# A nanobody against the LytTR-type domain of RcoM 2

The target is the HTH LytTR-type domain of RcoM 2, a heme-containing, CO-sensing transcriptional regulator from Paraburkholderia xenovorans.

Target sequence: IPVYRKSRVILIDLKDIVRFQGDGHYTTIVTKDERYLSNLSLADLELRLDSSVYLRVHRSHIVSLPYAVELVKLDESVNLVMDDAEQTQVPVSRSRTAQLKELLGV

Starting nanobody: QVQLVETGGGLVQTGGSLRLSCKASGRTPGLKDVGWFRQAPGKERDFVAKIEWYFETTTYADSVKGRFTISRDNASNMVYLLMNNLKPEDTAVYYCAAMPPLRRSSTRPESYDYWGQGTQVTVSS

Modelled complex:
Amino acid sequence: IPVYRKSRVILIDLKDIVRFQGDGHYTTIVTKDERYLSNLSLADLELRLDSSVYLRVHRSHIVSLPYAVELVKLDESVNLVMDDAEQTQVPVSRSRTAQLKELLGV
Amino acid sequence: QVQLVETGGGLVQTGGSLRLSCKASGRTPGLKDVGWFRQAPGKERDFVAKIEWYFETTTYADSVKGRFTISRDNASNMVYLLMNNLKPEDTAVYYCAAMPPLRRSSTRPESYDYWGQGTQVTVSS
Repeated sequence: IPVYRKSRVILIDLKDIVRFQGDGHYTTIVTKDERYLSNLSLADLELRLDSSVYLRVHRSHIVSLPYAVELVKLDESVNLVMDDAEQTQVPVSRSRTAQLKELLGV
Repeated sequence: QVQLVETGGGLVQTGGSLRLSCKASGRTPGLKDVGWFRQAPGKERDFVAKIEWYFETTTYADSVKGRFTISRDNASNMVYLLMNNLKPEDTAVYYCAAMPPLRRSSTRPESYDYWGQGTQVTVSS
């Protein structure tokens, strides 16, 4: 995946990416060690990525399922804990919860 | 939910080679890691090698690095351990083990939920 870092284009190996987070203007690519900005939208990324491995779980989040480390059940929803440096909890929309559980076998 | 069956053990002379196979069946989507461990009589289970299920990143114990190769065949759900330049110290029961999803990758046997029955490898002098 190409990202821009100042005046350069950097290719990031997909296996190193924990998750993608959108904010309406940019997509943040989160690896275990660093964060990068991309001008690809989550919708663009979703079309390019293998959806059995990288799942859009929320309008603002795509996650790498191999990097998921905990499913936190809430009253009406779930959060997914990701194995990035901050151990970020990512919200999972109700419409995506069944697909997530199917892919994880839970 | 996941069944593991090891094959390929046996008796081999020092310097010889064996290839162990592990067939994974059942609910295999979403596995985190698959690994090989070994246990000599009176010893704890020791990590040998592991492969991450989707990305196939490999990790080896220092004692086998350069001699053993772990690999996966995506089409058959087979995991292989190719053991070259075997030494008497490699004599043990070898176990295939699998780690379920929603875990951090680990070389510790406690992090693996699914285990095969084991296959004996004996390396003679």

The site combines the target's K15 and D16, V53 and Y54, the stretch from S64 to L71, L80, D83, Q87 and the tail from E102 to V106. Numbering is sequential along each chain and follows no antibody scheme. All structures and binding effects described here are computed, and none has been measured. Each variant is built on the current lead, initially the starting nanobody, and compared with it.

## K to R at position 32 and R to S at position 104

The binder's K32, in CDR1, hydrogen-bonds to the backbone of target P66. Its R104, in CDR3, lies against target V69 and D83, forms a salt bridge with D83 and hydrogen-bonds to Q87.

The variant is predicted to bind less strongly than the current lead. R32 keeps the backbone bond and adds packing on P66, while S104 makes only a hydrogen bond to D83. The lost charge pair is a plausible cost, but the two effects cannot be separated.

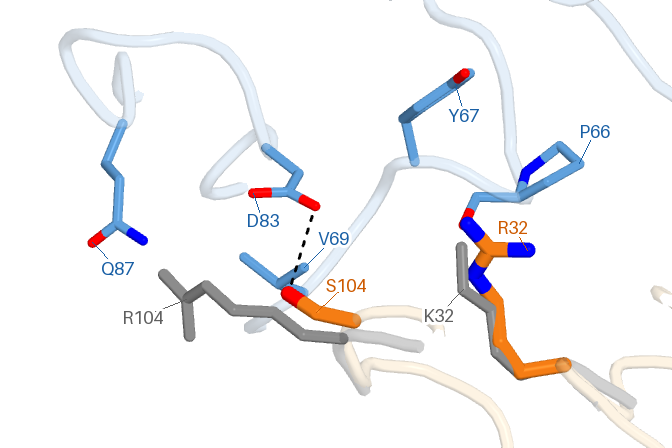
Binder positions 32 (K to R) and 104 (R to S) near target P66, D83 and Q87, with old side chains gray, new ones orange and target residues blue. The close-ups each come from a single predicted structure, whose polar contacts are dashed; the text follows the consensus of the predictions, so the two can differ.

## R to Y at position 27 and T to D at position 57

The binder's R27, in CDR1, hydrogen-bonds to the backbone of target E102. Its T57, in CDR2, grazes target K15.

The prediction points to a far worse binder. The model cannot place the variant reliably, so no contacts are available to explain the loss.

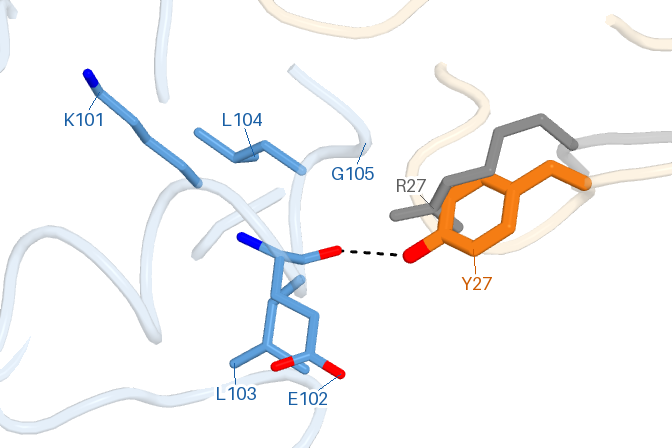
R to Y at binder position 27, beside target residues K101 to G105.

## T to R at position 57

The threonine that grazes target K15 is now replaced alone.

In the model, the change makes the binder grip more tightly, and this variant becomes the current lead. R57 rests against target K15, hydrogen-bonds to its backbone and to Y67, and forms a salt bridge with D16. Its length and positive charge probably let it reach partners that threonine cannot. The same acidic neighbor may have repelled the earlier aspartate.

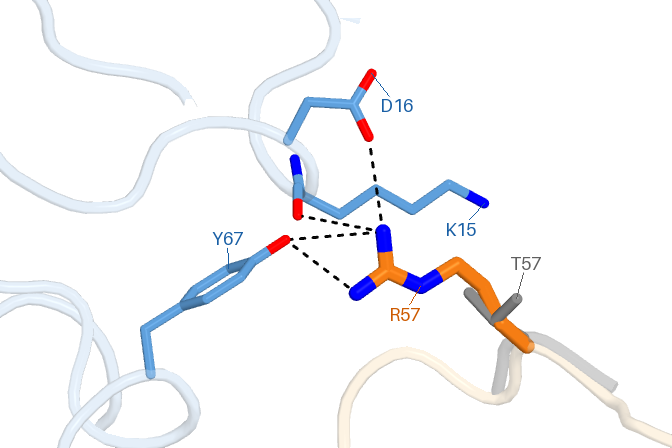
T to R at binder position 57, with target K15, D16 and Y67.

## R to P at position 27

In the current lead, the binder's R27 rests against target G105.

According to the prediction, binding is about the same, and the lead is kept. P27 has no lasting contact with the target, which suggests that the arginine contributes little.

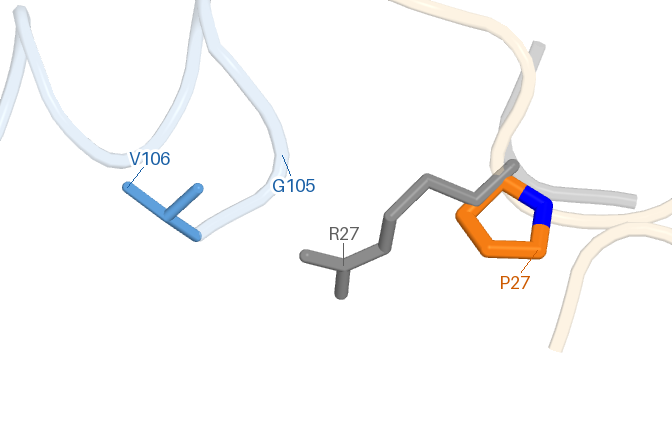
R to P at binder position 27, near target G105 and V106.

## Y to F at position 54 and R to T at position 57

The binder's Y54, in CDR2, lies on target V53 and P66, while its R57 engages target K15, D16 and Y67.

This variant is expected to bind less strongly than the lead. F54 keeps both neighbors, but T57 only brushes K15, and the binder's F55 loses contact with target Y67. The missing arginine network is the likelier cause, although it is not isolated here.

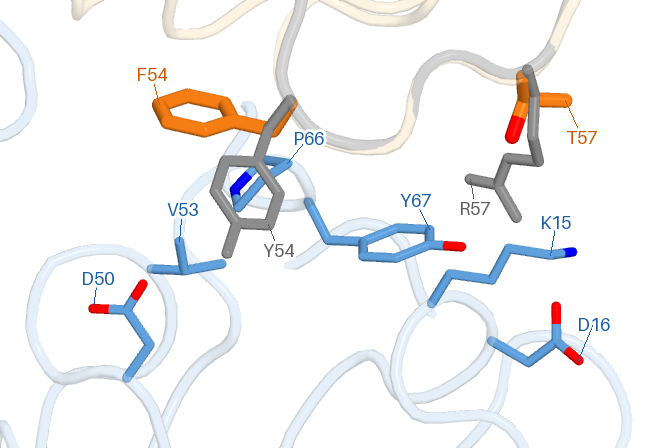
Binder positions 54 (Y to F) and 57 (R to T), with target K15, D16, V53, P66 and Y67.

## F to L at position 55 and L to V at position 102

The binder's F55, in CDR2, sits among target K15, V53, Y54, P66 and Y67. Its L102, in CDR3, covers target A68, V69, E70 and L104.

The computed result is a far worse binder. L55 loses target V53 and Y54, and V102 loses A68. New hydrogen bonds from binder K32 and R103 to the backbone of target A68 and V69 do not compensate. Both replacements are smaller, so either may leave nonpolar surface poorly covered.

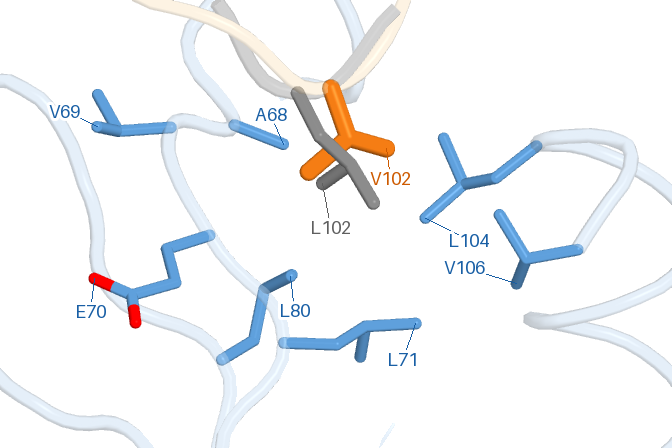
L to V at binder position 102, with target A68 to L71, L104 and V106.

## Y to V at position 54

The binder's tyrosine lies against target V53 and P66.

In the model, valine strengthens binding and is carried forward. V54 touches the same two residues, so the contacts do not explain the gain. A compact side chain may simply fit this nonpolar spot more easily.

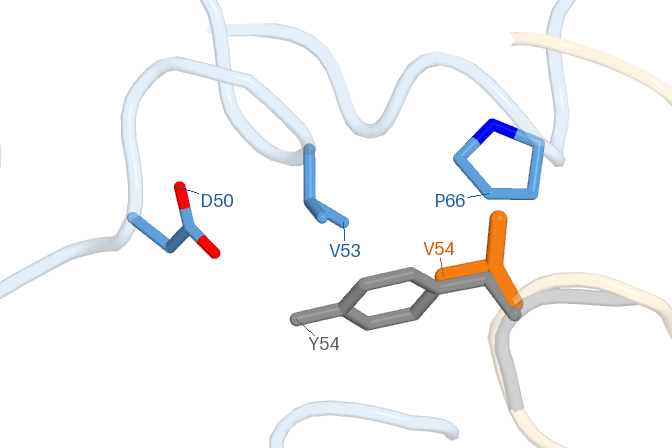
Y to V at binder position 54, with target D50, V53 and P66.

## G to Y at position 30 and L to D at position 102

The binder's G30, in CDR1, skims target L103. Its L102 now contacts target A68 to L71 and L104.

According to the prediction, the variant binds far worse than the lead. Y30 reaches target L65 and binder K32 bonds to the backbone of target A68, but D102 gives up all the leucine's partners and touches only V106. A carboxylate probably suits this largely nonpolar patch poorly, though the tyrosine may share the blame.

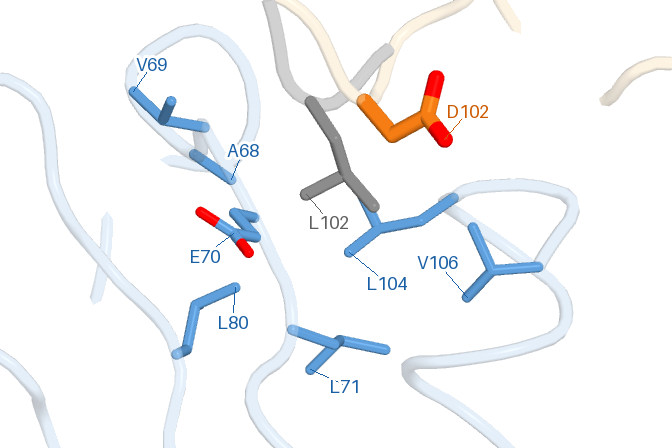
L to D at binder position 102, with target A68 to L71, L104 and V106.

## P to T at position 29 and P to G at position 101

The binder's P29, in CDR1, lies at the fringe of target L103, L104 and G105. Its P101, in CDR3, rests on target L104.

The variant is predicted to bind more strongly and becomes the current lead. T29 settles against target L103, while G101 only grazes A68 and L104. Binder R27 gains contact with target G105, K32 with the backbone of A68, and L102 with V106. Removing the prolines may let the loops seat more closely, but neither change can be credited alone.

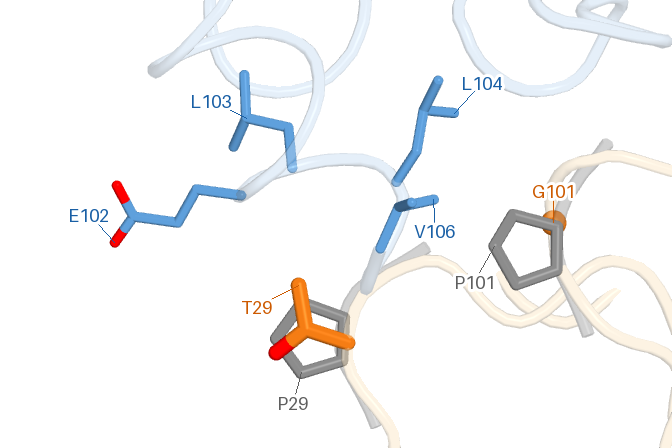
Binder positions 29 (P to T) and 101 (P to G), with target E102, L103, L104 and V106.

## K to R at position 32

The binder's K32 now hydrogen-bonds to the backbone of both target P66 and A68.

The prediction indicates a worse binder. R32 keeps only the bond to P66. Binder R57 also loses its packing on target K15, L102 its contact with V106, and R103 its backbone bond to V69. The broader guanidinium group may fit less neatly than lysine's amine and displace its neighbors.

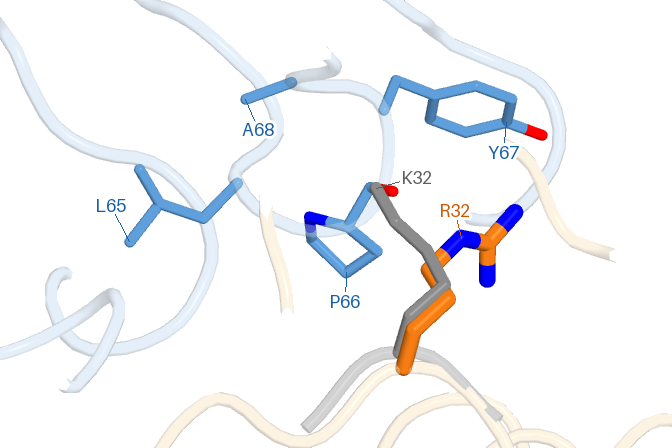
K to R at binder position 32, with target L65 to A68.

## R to T at position 57

The binder's R57 bridges to target D16 and contacts K15 and Y67.

In the model, threonine weakens binding greatly. T57 makes no stable contact, and binder T29 comes away from target L103. This single change supports the view that the arginine's network anchors CDR2.

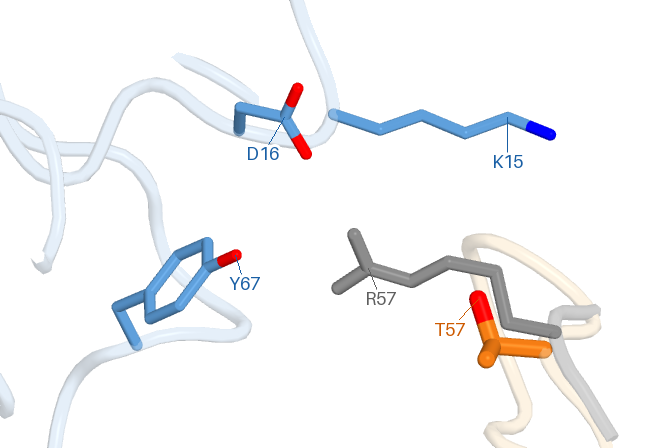
R to T at binder position 57, with target K15, D16 and Y67.

## V to Y at position 54 and R to S at position 57

The binder's V54 rests on target V53 and P66, and its R57 holds target K15, D16 and Y67.

According to the prediction, this variant binds far worse than the lead. The tyrosine keeps the valine's partners, but S57 merely brushes K15. Binder F55 loses its backbone bond to target K15 and its contact with Y67. Both changes remove residues favored earlier, so both probably contribute.

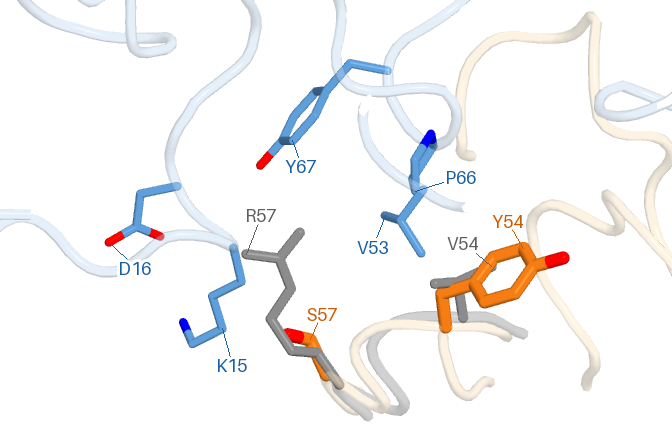
Binder positions 54 (V to Y) and 57 (R to S), with target K15, D16, V53, P66 and Y67.

## L to Y at position 102

The binder's L102 spans target A68 to L71, L104 and V106.

The variant is expected to bind far less strongly. Y102 touches only V106, and binder F55 and R57 also lose contacts. The ring appears too large for the leucine's niche.

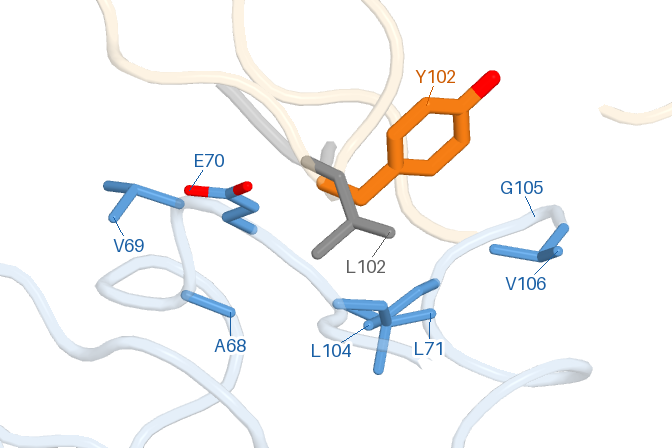
L to Y at binder position 102, with target A68 to L71 and L104 to V106.

## F to L at position 55

The binder's F55 contacts target K15, V53, Y54, P66 and Y67, and its backbone hydrogen-bonds to K15.

The computed outcome is a far worse binder. L55 keeps the backbone bond but no longer reaches target V53 or Y54. Hydrophobicity alone seems insufficient, since covering this surface apparently takes the breadth of a ring.

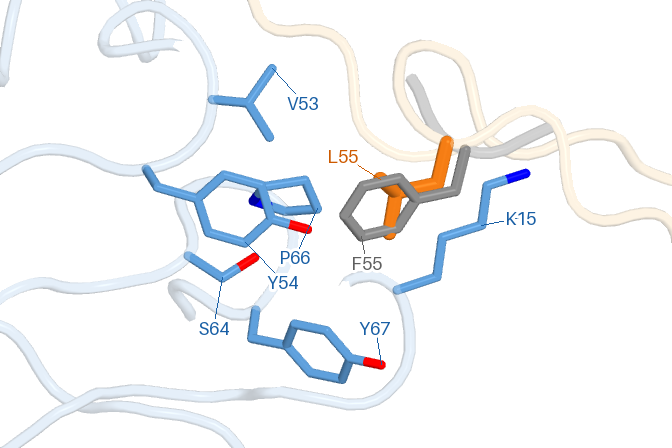
F to L at binder position 55, with target K15, V53, Y54, P66 and Y67.

## R to G at position 27

The binder's R27 lies against target G105.

In the model, glycine leaves binding about the same, and the lead stands. G27 makes no persistent contact. As with proline, giving up this peripheral contact appears to cost little.

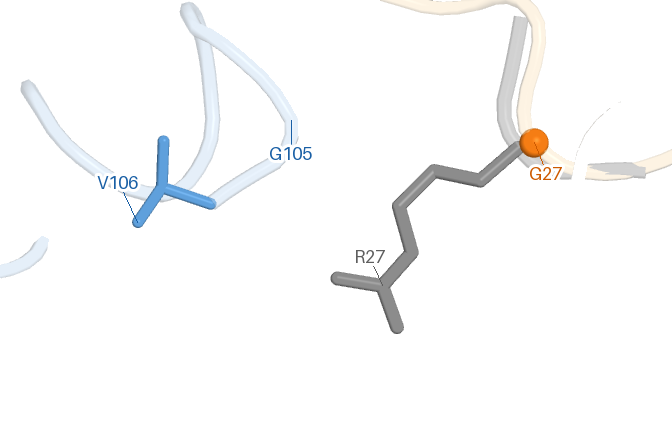
R to G at binder position 27, near target G105 and V106.

## L to E at position 102

The binder's leucine lies between the target's A68 to L71 stretch and its L104 and V106.

According to the prediction, the variant binds far worse than the lead. E102 retains only V106, while binder F55 loses packing on target Y54 and R57 on K15. Burying a charge here is probably costly, particularly beside target E70.

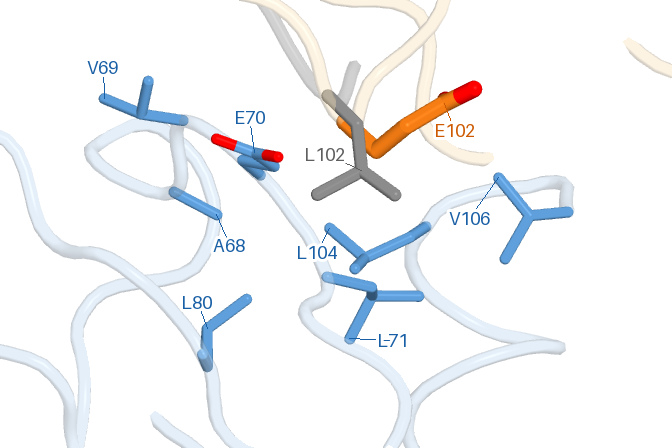
L to E at binder position 102, with target A68 to L71, L104 and V106.

## G to W at position 101

The binder's G101 makes glancing contact with target A68 and L104.

The variant is predicted to bind far less strongly. W101 lies against target L65, P66 and L104, and binder R27 and L102 gain bonds to the target backbone. However, binder R27 loses target G105, T29 loses L103, and K32 loses A68. The indole probably wedges the loops out of position despite its added contacts.

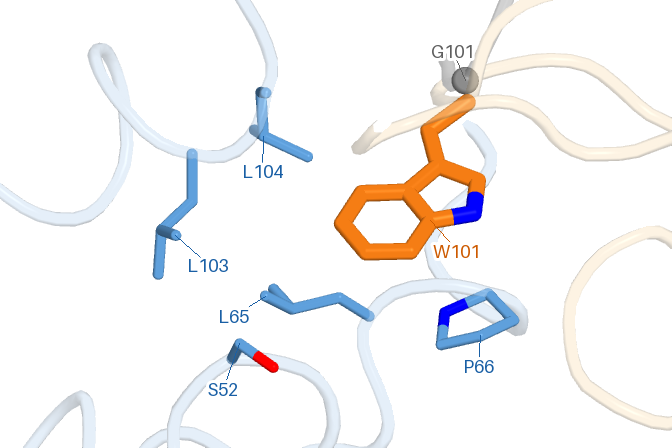
G to W at binder position 101, with target L65, P66, L103 and L104.

## F to Q at position 55 and G to N at position 101

The binder's F55 covers target K15, V53, Y54, P66 and Y67, while its G101 skims target A68 and L104.

The prediction again points to a far worse binder. Q55 hydrogen-bonds to target Y54 but keeps packing only on K15 and P66. N101 touches target L104 and bonds to its backbone, while binder T29, K32 and R103 lose contacts. The new polar bonds probably cannot repay lost packing and added crowding, though each change's share is unknown.

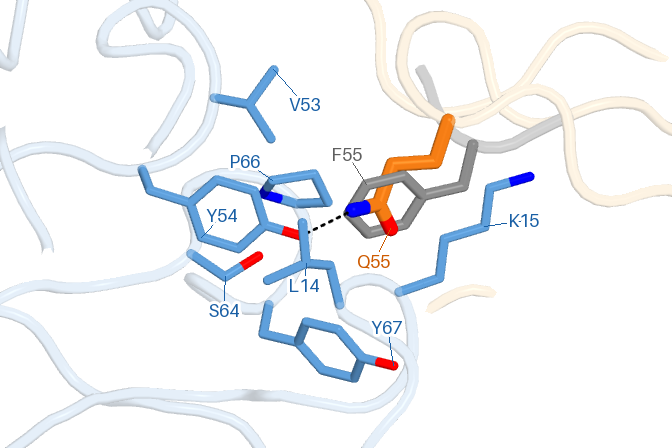
F to Q at binder position 55, with target K15, V53, Y54, P66 and Y67.

## The resulting design

The best design carries P to T at position 29, Y to V at position 54, T to R at position 57 and P to G at position 101. It is predicted to bind far better than the starting nanobody, with a confidently modelled interface.

Final sequence: QVQLVETGGGLVQTGGSLRLSCKASGRTTGLKDVGWFRQAPGKERDFVAKIEWVFERTTYADSVKGRFTISRDNASNMVYLLMNNLKPEDTAVYYCAAMPGLRRSSTRPESYDYWGQGTQVTVSS

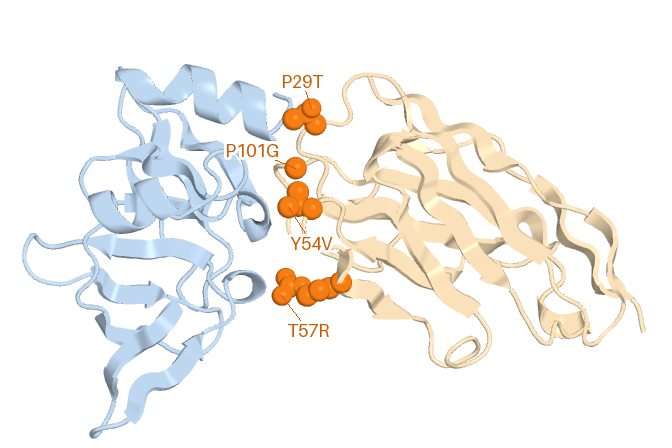
The final complex, with the target pale blue, the binder pale orange and side chains that differ from the start as orange spheres.

## What this target wants from a binder

The predictions favor three anchors on the binder. Position 57 needs a long, positive side chain, arginine, to reach target D16, K15 and Y67. Position 55 needs the broad ring of phenylalanine across target K15, V53, Y54, P66 and Y67. Position 102 needs the size and nonpolar character of leucine between target A68 to L71 and L104 and V106.

Around these anchors, the predictions prefer valine to tyrosine at binder position 54, lysine to arginine at 32, and threonine at 29 together with glycine at 101. Binder R104 is probably worth keeping for its salt bridge to target D83, although it is never changed alone. Position 27 tolerates proline or glycine.

The models disfavor short side chains at binder position 57, loss of the ring at 55, an acid or tyrosine at 102, and bulk at 101. An added contact seems to help only when it leaves the neighboring ones in place.